The target was a bacterial protein containing a glutamate synthase alpha subunit C-terminal domain, and the sequence used may represent just one domain. The site lay toward its N-terminus, where a strand with backbone available for pairing ran beside a patch of hydrophobic side chains and loops.

Target sequence: MLTRCRIRFDGSLGYFGCGLIDGPEIHITGRVGWSACENMMSGVVVVDHNAGSLTGAAMRGGDLVVKGRVGARTGIDQKGGSIIVLGDAGSMTGFMMQRGRMVLCGDVGPGLGDSMYDGTIYVGGKVKALGIDCVPGEWTDADTEFIERKFRIYGLGSPPDLQKFVCGKKLYNYDNLEPAERKLVL

Starting minibinder, 64 residues: MKATKLPDGSLRVILKADNRSASRRAFEVVAEVAKEREAEGAKEVTATVKYNEETGIVTIIFSP

Predicted complex (target, then binder):
């Protein structure tokens, strides 16, 4: 079904799982209690206020925008898509991130990006403590283009100065290794 | 669940759900209506959802 869906949730919700969401545009005018957009595959969700713990858990694609703060383990197991938060984020945000991008404009709790495999996390506020495998990354023009485009699309104003974080652990990517390196990985 | 066509052409759907299921139930209804409207040639479906936590009532209004 290729019908464009626009859904406005007028008010707040407790749980908002997105396991079957593929393509709709969703606007929540209130807050979400927990698990905002869990398992989202595509589409857009904009939350005008706070979201709770597990926001964007296991997202595979699409955009999730939270104009307030988010709770612990936001973006846990993120596999793709974009999570944009204008407020603060809780502990263990980005735990086991595999792919995708997170923009966290506020302060972030301890354990940022712990055990991440890949993906990119941008932080505008204070980083209380990085998690294991999460390290500062080098800024490129692609980062600027991504941030400016998303802020323009969603009308978020000017982005703050952002710090970039990526996976610092060298995981052997067997398909990209030179022949000599493949012998070392076995 | 009760569906009523309003005088302005809107479709109102009322159902009851608890806090854990309200969003899923609303999305299921929207998906069903979207399928029906797509089959009739519609290119876009717009819905507004309200959930009253005290009563458990979910109200969904589909634009014409």
């Amino acid at each position: 079904m290729l019908t464009r869906c626009r859904i406005r949730f007028d008010g707040s919700l407790g749980y908002f799982g997105c396991g079957l969401i593929d393509g709709p545009e969703i606007h929540i005018t209130g807050r979400v209690g927990w698990s905002a957009c869990e398992n989202m595959m595509s589409g857009v969700v904009v939350v005008d206020h706070n979201a709770g713990s597990l926001t964007g858990a296991a997202m595979r694609g699409g955009d999730l925008v939270v104009k307030g703060r988010v709770g612990a383990r936001t973006g846990i197991d993120q596999k793709g898509g974009s999570i944009i938060v204008l407020g603060d984020a809780g502990s263990m945000t980005g735990f086991m991130m595999q792919r995708g991008r997170m923009v966290l404009c506020g302060d972030v709790g301890p354990g940022l990006g712990d055990s991440m495999y890949d993906g990119t996390i941008y932080v505008g506020g204070k980083v209380k403590a990085l998690g294991i495998d999460c390290v500062p990354g080098e800024w490129t023009d692609a980062d600027t283009e991504f941030i400016e485009r998303k802020f323009r699309i969603y009308g978020l104003g000017s982005p703050p100065d952002l710090q970039k974080f990526v996976c610092g652990k060298k995981l052997y990517n067997y398909d990209n290794l030179e022949p000599a390196e493949r012998k070392l990985v076995l | 669940m009760k569906a009523t066509k309003l005088p302005d052409g809107s479709l109102r759907v009322i159902l009851k759900a608890d806090n854990r299921s309200a969003s899923r139930r609303a999305f299921e209804v929207v998906a069903e209506v979207a399928k029906e409207r797509e089959a009739e040639g519609a290119k876009e479906v717009t819905a507004t959802v309200k959930y009253n936590e005290e009563t458990g009532i979910v109200t969904i209004i589909f634009s014409p």

All structures and outcomes were computed rather than measured, with each change in binding reflecting how a structure prediction model judged that variant's interface.

At the start, the binder's third strand paired with the target's R4 to D10 through backbone hydrogen bonds, while its first helix lay against the hydrophobic patch. Each round applied replacements to the best design so far, called the working design.

## Round 1: E44N and V45P

Binder E44 formed a salt bridge with target R6 and leaned on R4, while binder V45 made backbone hydrogen bonds to both. Together, E44N and V45P were predicted to be damaging, and the starting design stayed.

N44 lost the salt bridge. P45 touched target C5 but, having no amide hydrogen, lost the bond to R4. Either loss could have contributed.

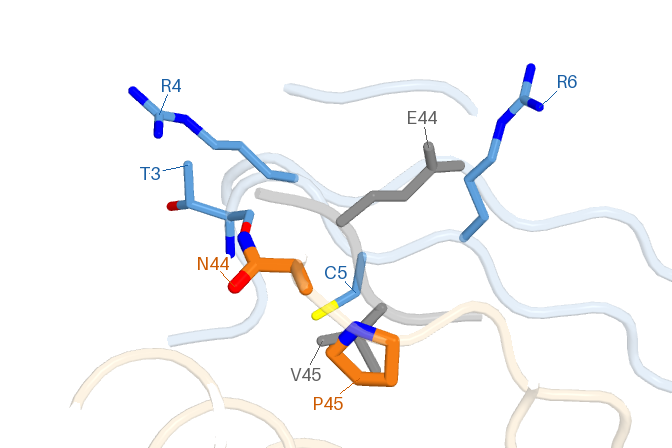
V45P and E44N beside target T3, R4, C5 and R6, with old side chains gray, new ones orange and target residues blue. Here and below, any dashes link polar atoms that lie close in one sampled model; some don't hold up in repeat predictions, and the text doesn't count them.

## Round 2: S23F and A47E

In the binder helix, S23 hydrogen-bonded to the backbone of target Y15 and touched F16. In the strand, A47 paired with target R6 and R8. S23F with A47E was predicted to be tolerated, with no clear gain, and was not kept.

F23 reached target F9, L13, F16, I21 and I26, while E47 preserved the pairing. The added burial may have been offset by lost contacts, including the serine's hydrogen bond.

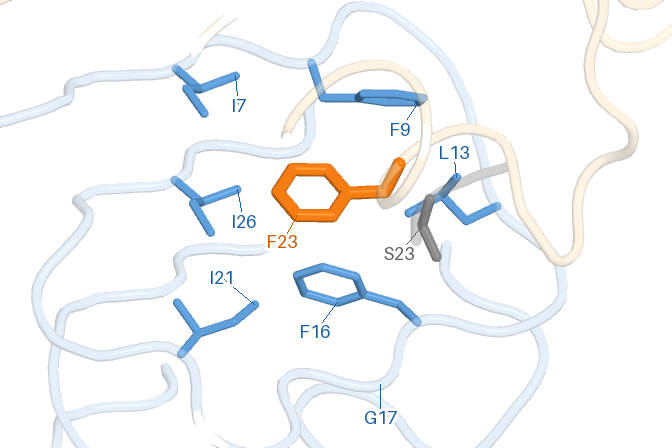
S23F among target F9, L13, F16, I21 and I26.

## Round 3: A26M

A26M lengthened a binder helix residue that rested against target F9. The variant was predicted to bind better and became the working design.

Methionine reached target I7 and F16, and binder Y51 now met target F9. A flexible, nonpolar side chain probably filled space that alanine had left open.

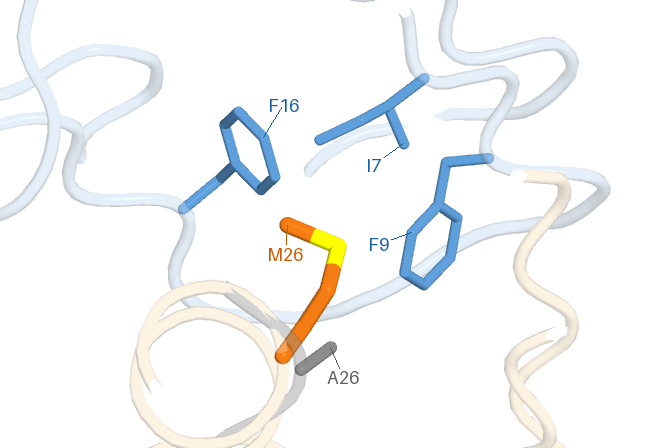
A26M with target I7, F9 and F16.

## Round 4: N19P

Binder N19, in the loop before the helix, only brushed target L13, G14, Y15 and W34. Predicted affinity was lower with N19P, so asparagine stayed.

Proline retained just a faint contact with target Y15. Its ring may have restricted the loop's shape, although such light contacts explained little.

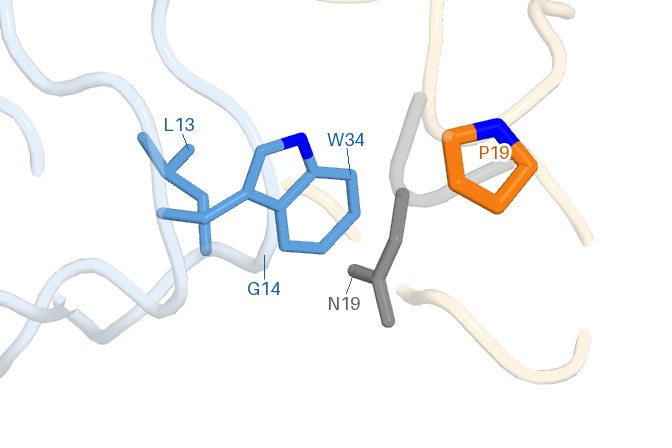
N19P near target L13, G14 and W34.

## Round 5: E38W

Binder E38, late in the helix, now grazed target L2 and T3. E38W was expected to reduce affinity and was dropped.

Tryptophan lay against target L2, R4 and C5, but the backbone bond between binder K43 and target R4 disappeared. The bulky ring plausibly gained its contacts by disturbing the end of the strand pairing.

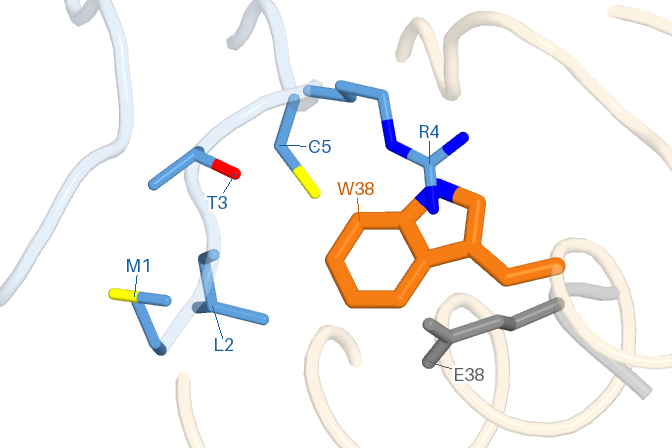
E38W beside target M1 through C5.

## Round 6: A34K and K50R

Binder A34, on the helix, scarcely reached target T3 and C5, and K50, on the strand, rested on target D10. A34K with K50R left predicted affinity about the same, and neither was kept.

K34 contacted target L2 and C5, and R50 formed a salt bridge with target D10. Binder M26, however, lost target I7 and F16, which may have cancelled those gains.

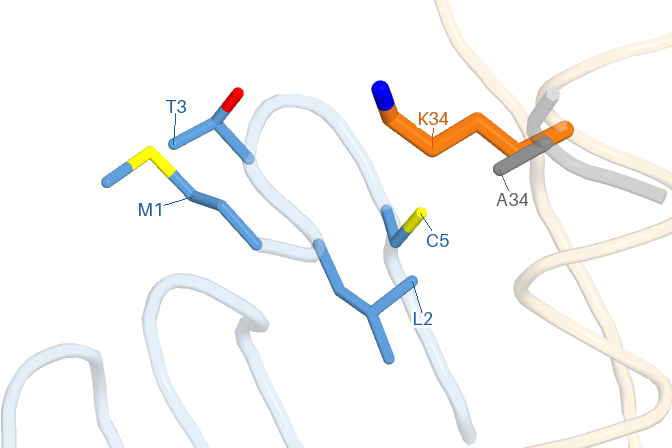
A34K with target M1, L2, T3 and C5.

## Round 7: M26K, E44Q and T46D

Binder M26 lay against target I7 and F16, E44 touched target R4 and formed a salt bridge with R6, and T46 brushed that same R6. Combining M26K, E44Q and T46D was predicted to be severely damaging, and all were discarded.

The binder shifted. K26 hydrogen-bonded to the backbone of target Y15, Q44 hydrogen-bonded to target R6, and D46 grazed target R8, while the backbone bonds to target R4 were lost. Putting a charge into the hydrophobic patch was a likely cause, though it was not tested alone.

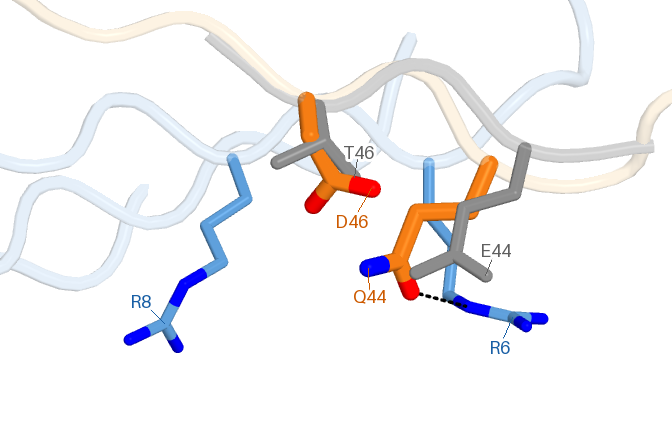
E44Q and T46D near target R6 and R8, with the old binder laid onto the new pose.

## Round 8: E44D and K50R

E44D shortened the binder acid that contacted target R4 and R6, and K50R changed the base resting on target D10. The pair was expected to enhance affinity, and both entered the working design.

D44 kept the salt bridge to target R6, and R50 added one to target D10. Charge pairs at both ends may have steadied the strand. K50R had brought no net gain alongside A34K, so the credit could not be assigned to it alone.

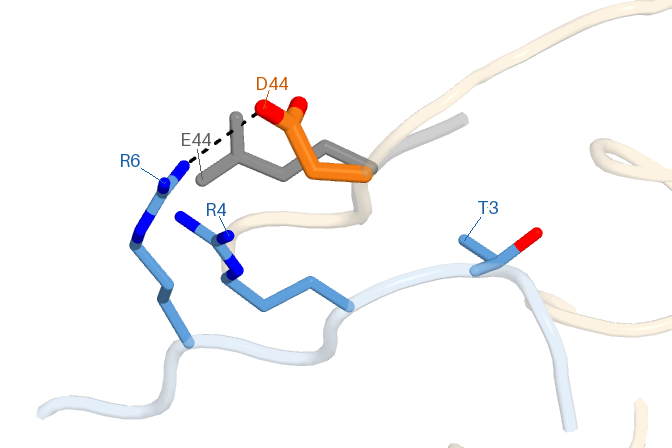
E44D beside target T3, R4 and R6.

## Round 9: E38Q and K43Y

Binder E38 lightly touched target L2 and T3, and the loop residue K43 shared a backbone bond with target R4. With E38Q and K43Y, the design was predicted to bind worse and was set aside.

Q38 hydrogen-bonded to the backbone of target T3, but Y43 hardly met target R4, and binder A42 and V45 lost their contacts with T3. As in round 5, loosening this end of the pairing seemed to outweigh a new helix contact.

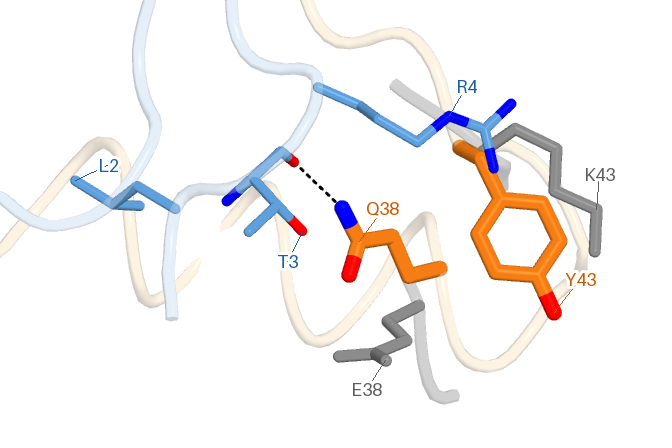
K43Y and E38Q near target L2, T3 and R4.

## Round 10: T46N

Binder T46 sat in the pairing strand but only skimmed target R6. T46N was predicted to be tolerated, and the working design stayed as it was.

Asparagine made the same marginal contact, suggesting that neither side chain contributed much to the interface.

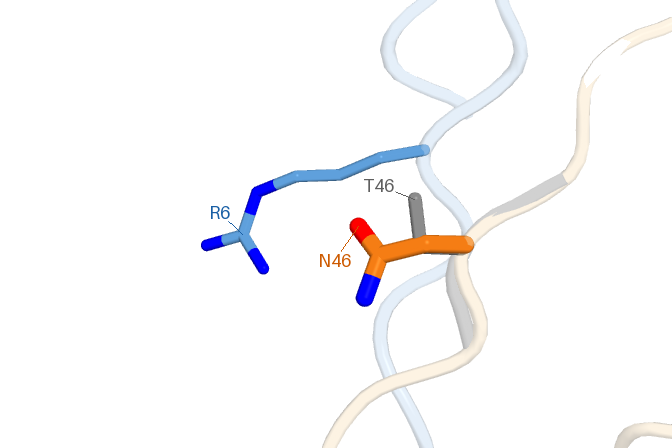
T46N next to target R6.

## Round 11: N19P and D44E

By now binder N19 made a backbone bond with target Y15, while D44 held the salt bridge to target R6. Predicted affinity was lower for N19P with D44E, and neither was adopted.

E44 kept the bridge and touched target R4, but both P19 and binder S23 lacked the earlier hydrogen bonds to target Y15. Proline was the likelier culprit given round 4, although the return to glutamate may have contributed.

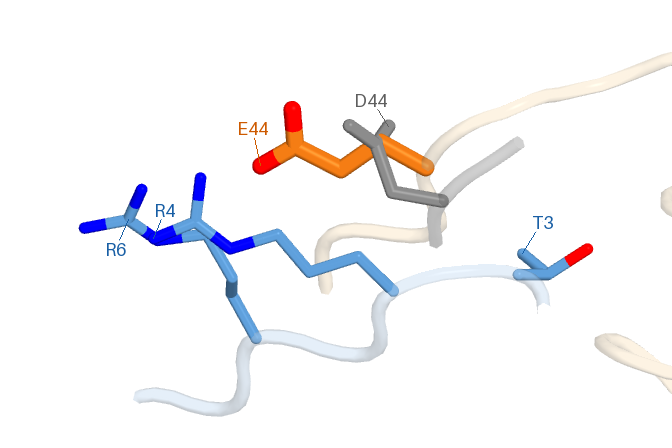
D44E with target T3, R4 and R6.

## Round 12: R20K and S23A

The binder's loop residue R20 lay on target W34, and S23 touched target F16 and bonded to the backbone of Y15. R20K with S23A was predicted to be damaging and was not retained.

K20 and A23 still touched target W34 and F16, respectively, but alanine could not make the hydrogen bond. Binder N19 also lost its bond to target Y15, and M26 left target F16. The serine hydroxyl may have helped seat this end of the helix.

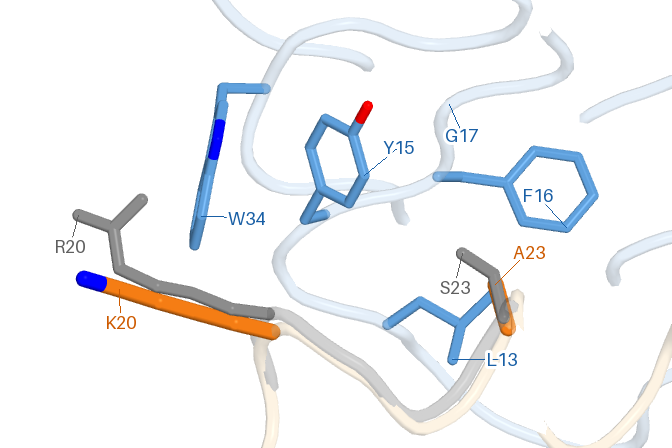
S23A and R20K among target L13, Y15, F16, G17 and W34.

## Round 13: F27L, A34K and T46N

Binder F27 sat against target F16, C18, I21 and I26, whereas A34 only grazed target T3 and C5, and T46 target R6. Together, F27L, A34K and T46N were predicted to be advantageous, and all were carried forward.

L27 touched target L2, and K34 contacted target L2 and C5 and hydrogen-bonded to the backbone of T3. N46 remained peripheral. Binder N19 moved its backbone bond from target Y15 to G14, and S23 traded target Y15 and F16 for L13. A34K and T46N had each appeared in neutral rounds, so the smaller leucine perhaps let the helix settle where lysine became useful, but no variant isolated this.

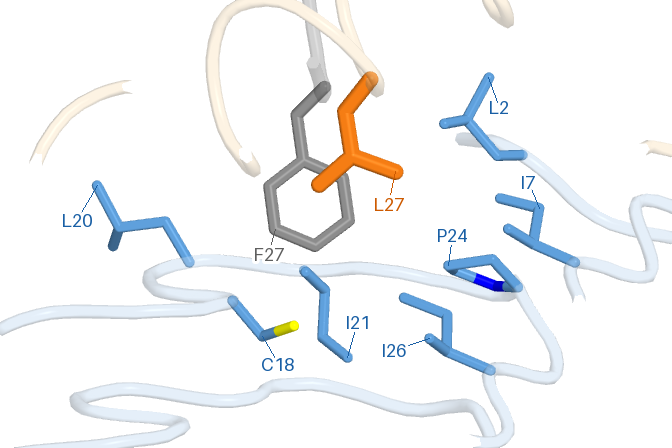
F27L with target L2, I7, C18, I21 and I26.

## Round 14: A22S, M26N and D44S

Binder M26 now rested on target I7 and F9, while A22 faintly touched target L13 and D44 target R4. The variant carrying A22S, M26N and D44S was predicted to bind far worse and was discarded.

S22 had no stable contact, N26 scarcely reached target F9, and S44 leaned on target R4. Binder N19 also lost target G14. As in round 7, a polar residue at binder position 26 probably cost hydrophobic burial, though other replacements again accompanied it.

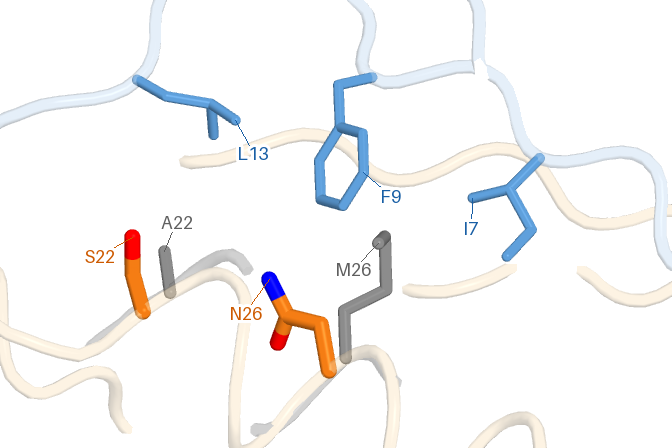
M26N and A22S near target I7, F9 and L13.

## Round 15: R50K and I57K

Binder R50 by this point only brushed target D10, and I57, on the fourth strand, had no consistent target contact. Predicted affinity was higher with R50K and I57K, and both were kept.

K50 remained marginal and K57 made no lasting contact, although binder L27 gained target I26. The contacts did not readily explain the improvement.

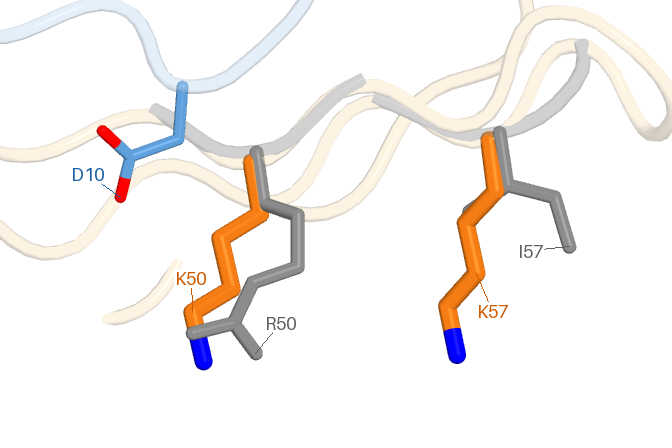
R50K and I57K, shown with target D10.

## The final design

Round 15 gave the best design overall, carrying A26M, F27L, A34K, E44D, T46N and I57K. It was predicted to bind far better than the start, with a confidently modelled interface.

Final sequence: MKATKLPDGSLRVILKADNRSASRRMLEVVAEVKKEREAEGAKDVNATVKYNEETGKVTIIFSP

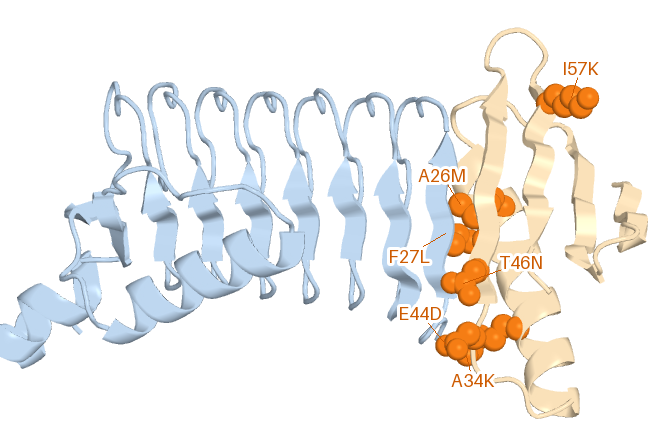
The final complex, with the target pale blue, the binder pale orange and side chains that differ from the start as orange spheres.

## What this target wanted

The predictions favored a binder strand paired with target R4 to D10 through the backbones of binder V45, A47, V49 and Y51. Acids flanked it in the final model, with D44 meeting target R4 and E53 meeting target R31. Binder position 46 accepted threonine or asparagine, and position 50 lysine or arginine.

On the helix, the clearest preference was for a long nonpolar side chain at position 26, with L27 and V30 completing the cover over target C5, I7 and I26. Binder K34, favored only in combination, reached the target's N-terminus, while N19 and S23 hydrogen-bonded to the target's loop backbone.

The predictions disfavored proline at binder position 19 and tryptophan at 38. Combined replacements also argued, less directly, against polar residues at 26, proline in the pairing strand, alanine at 23, tyrosine at 43 and loss of the acid at 44.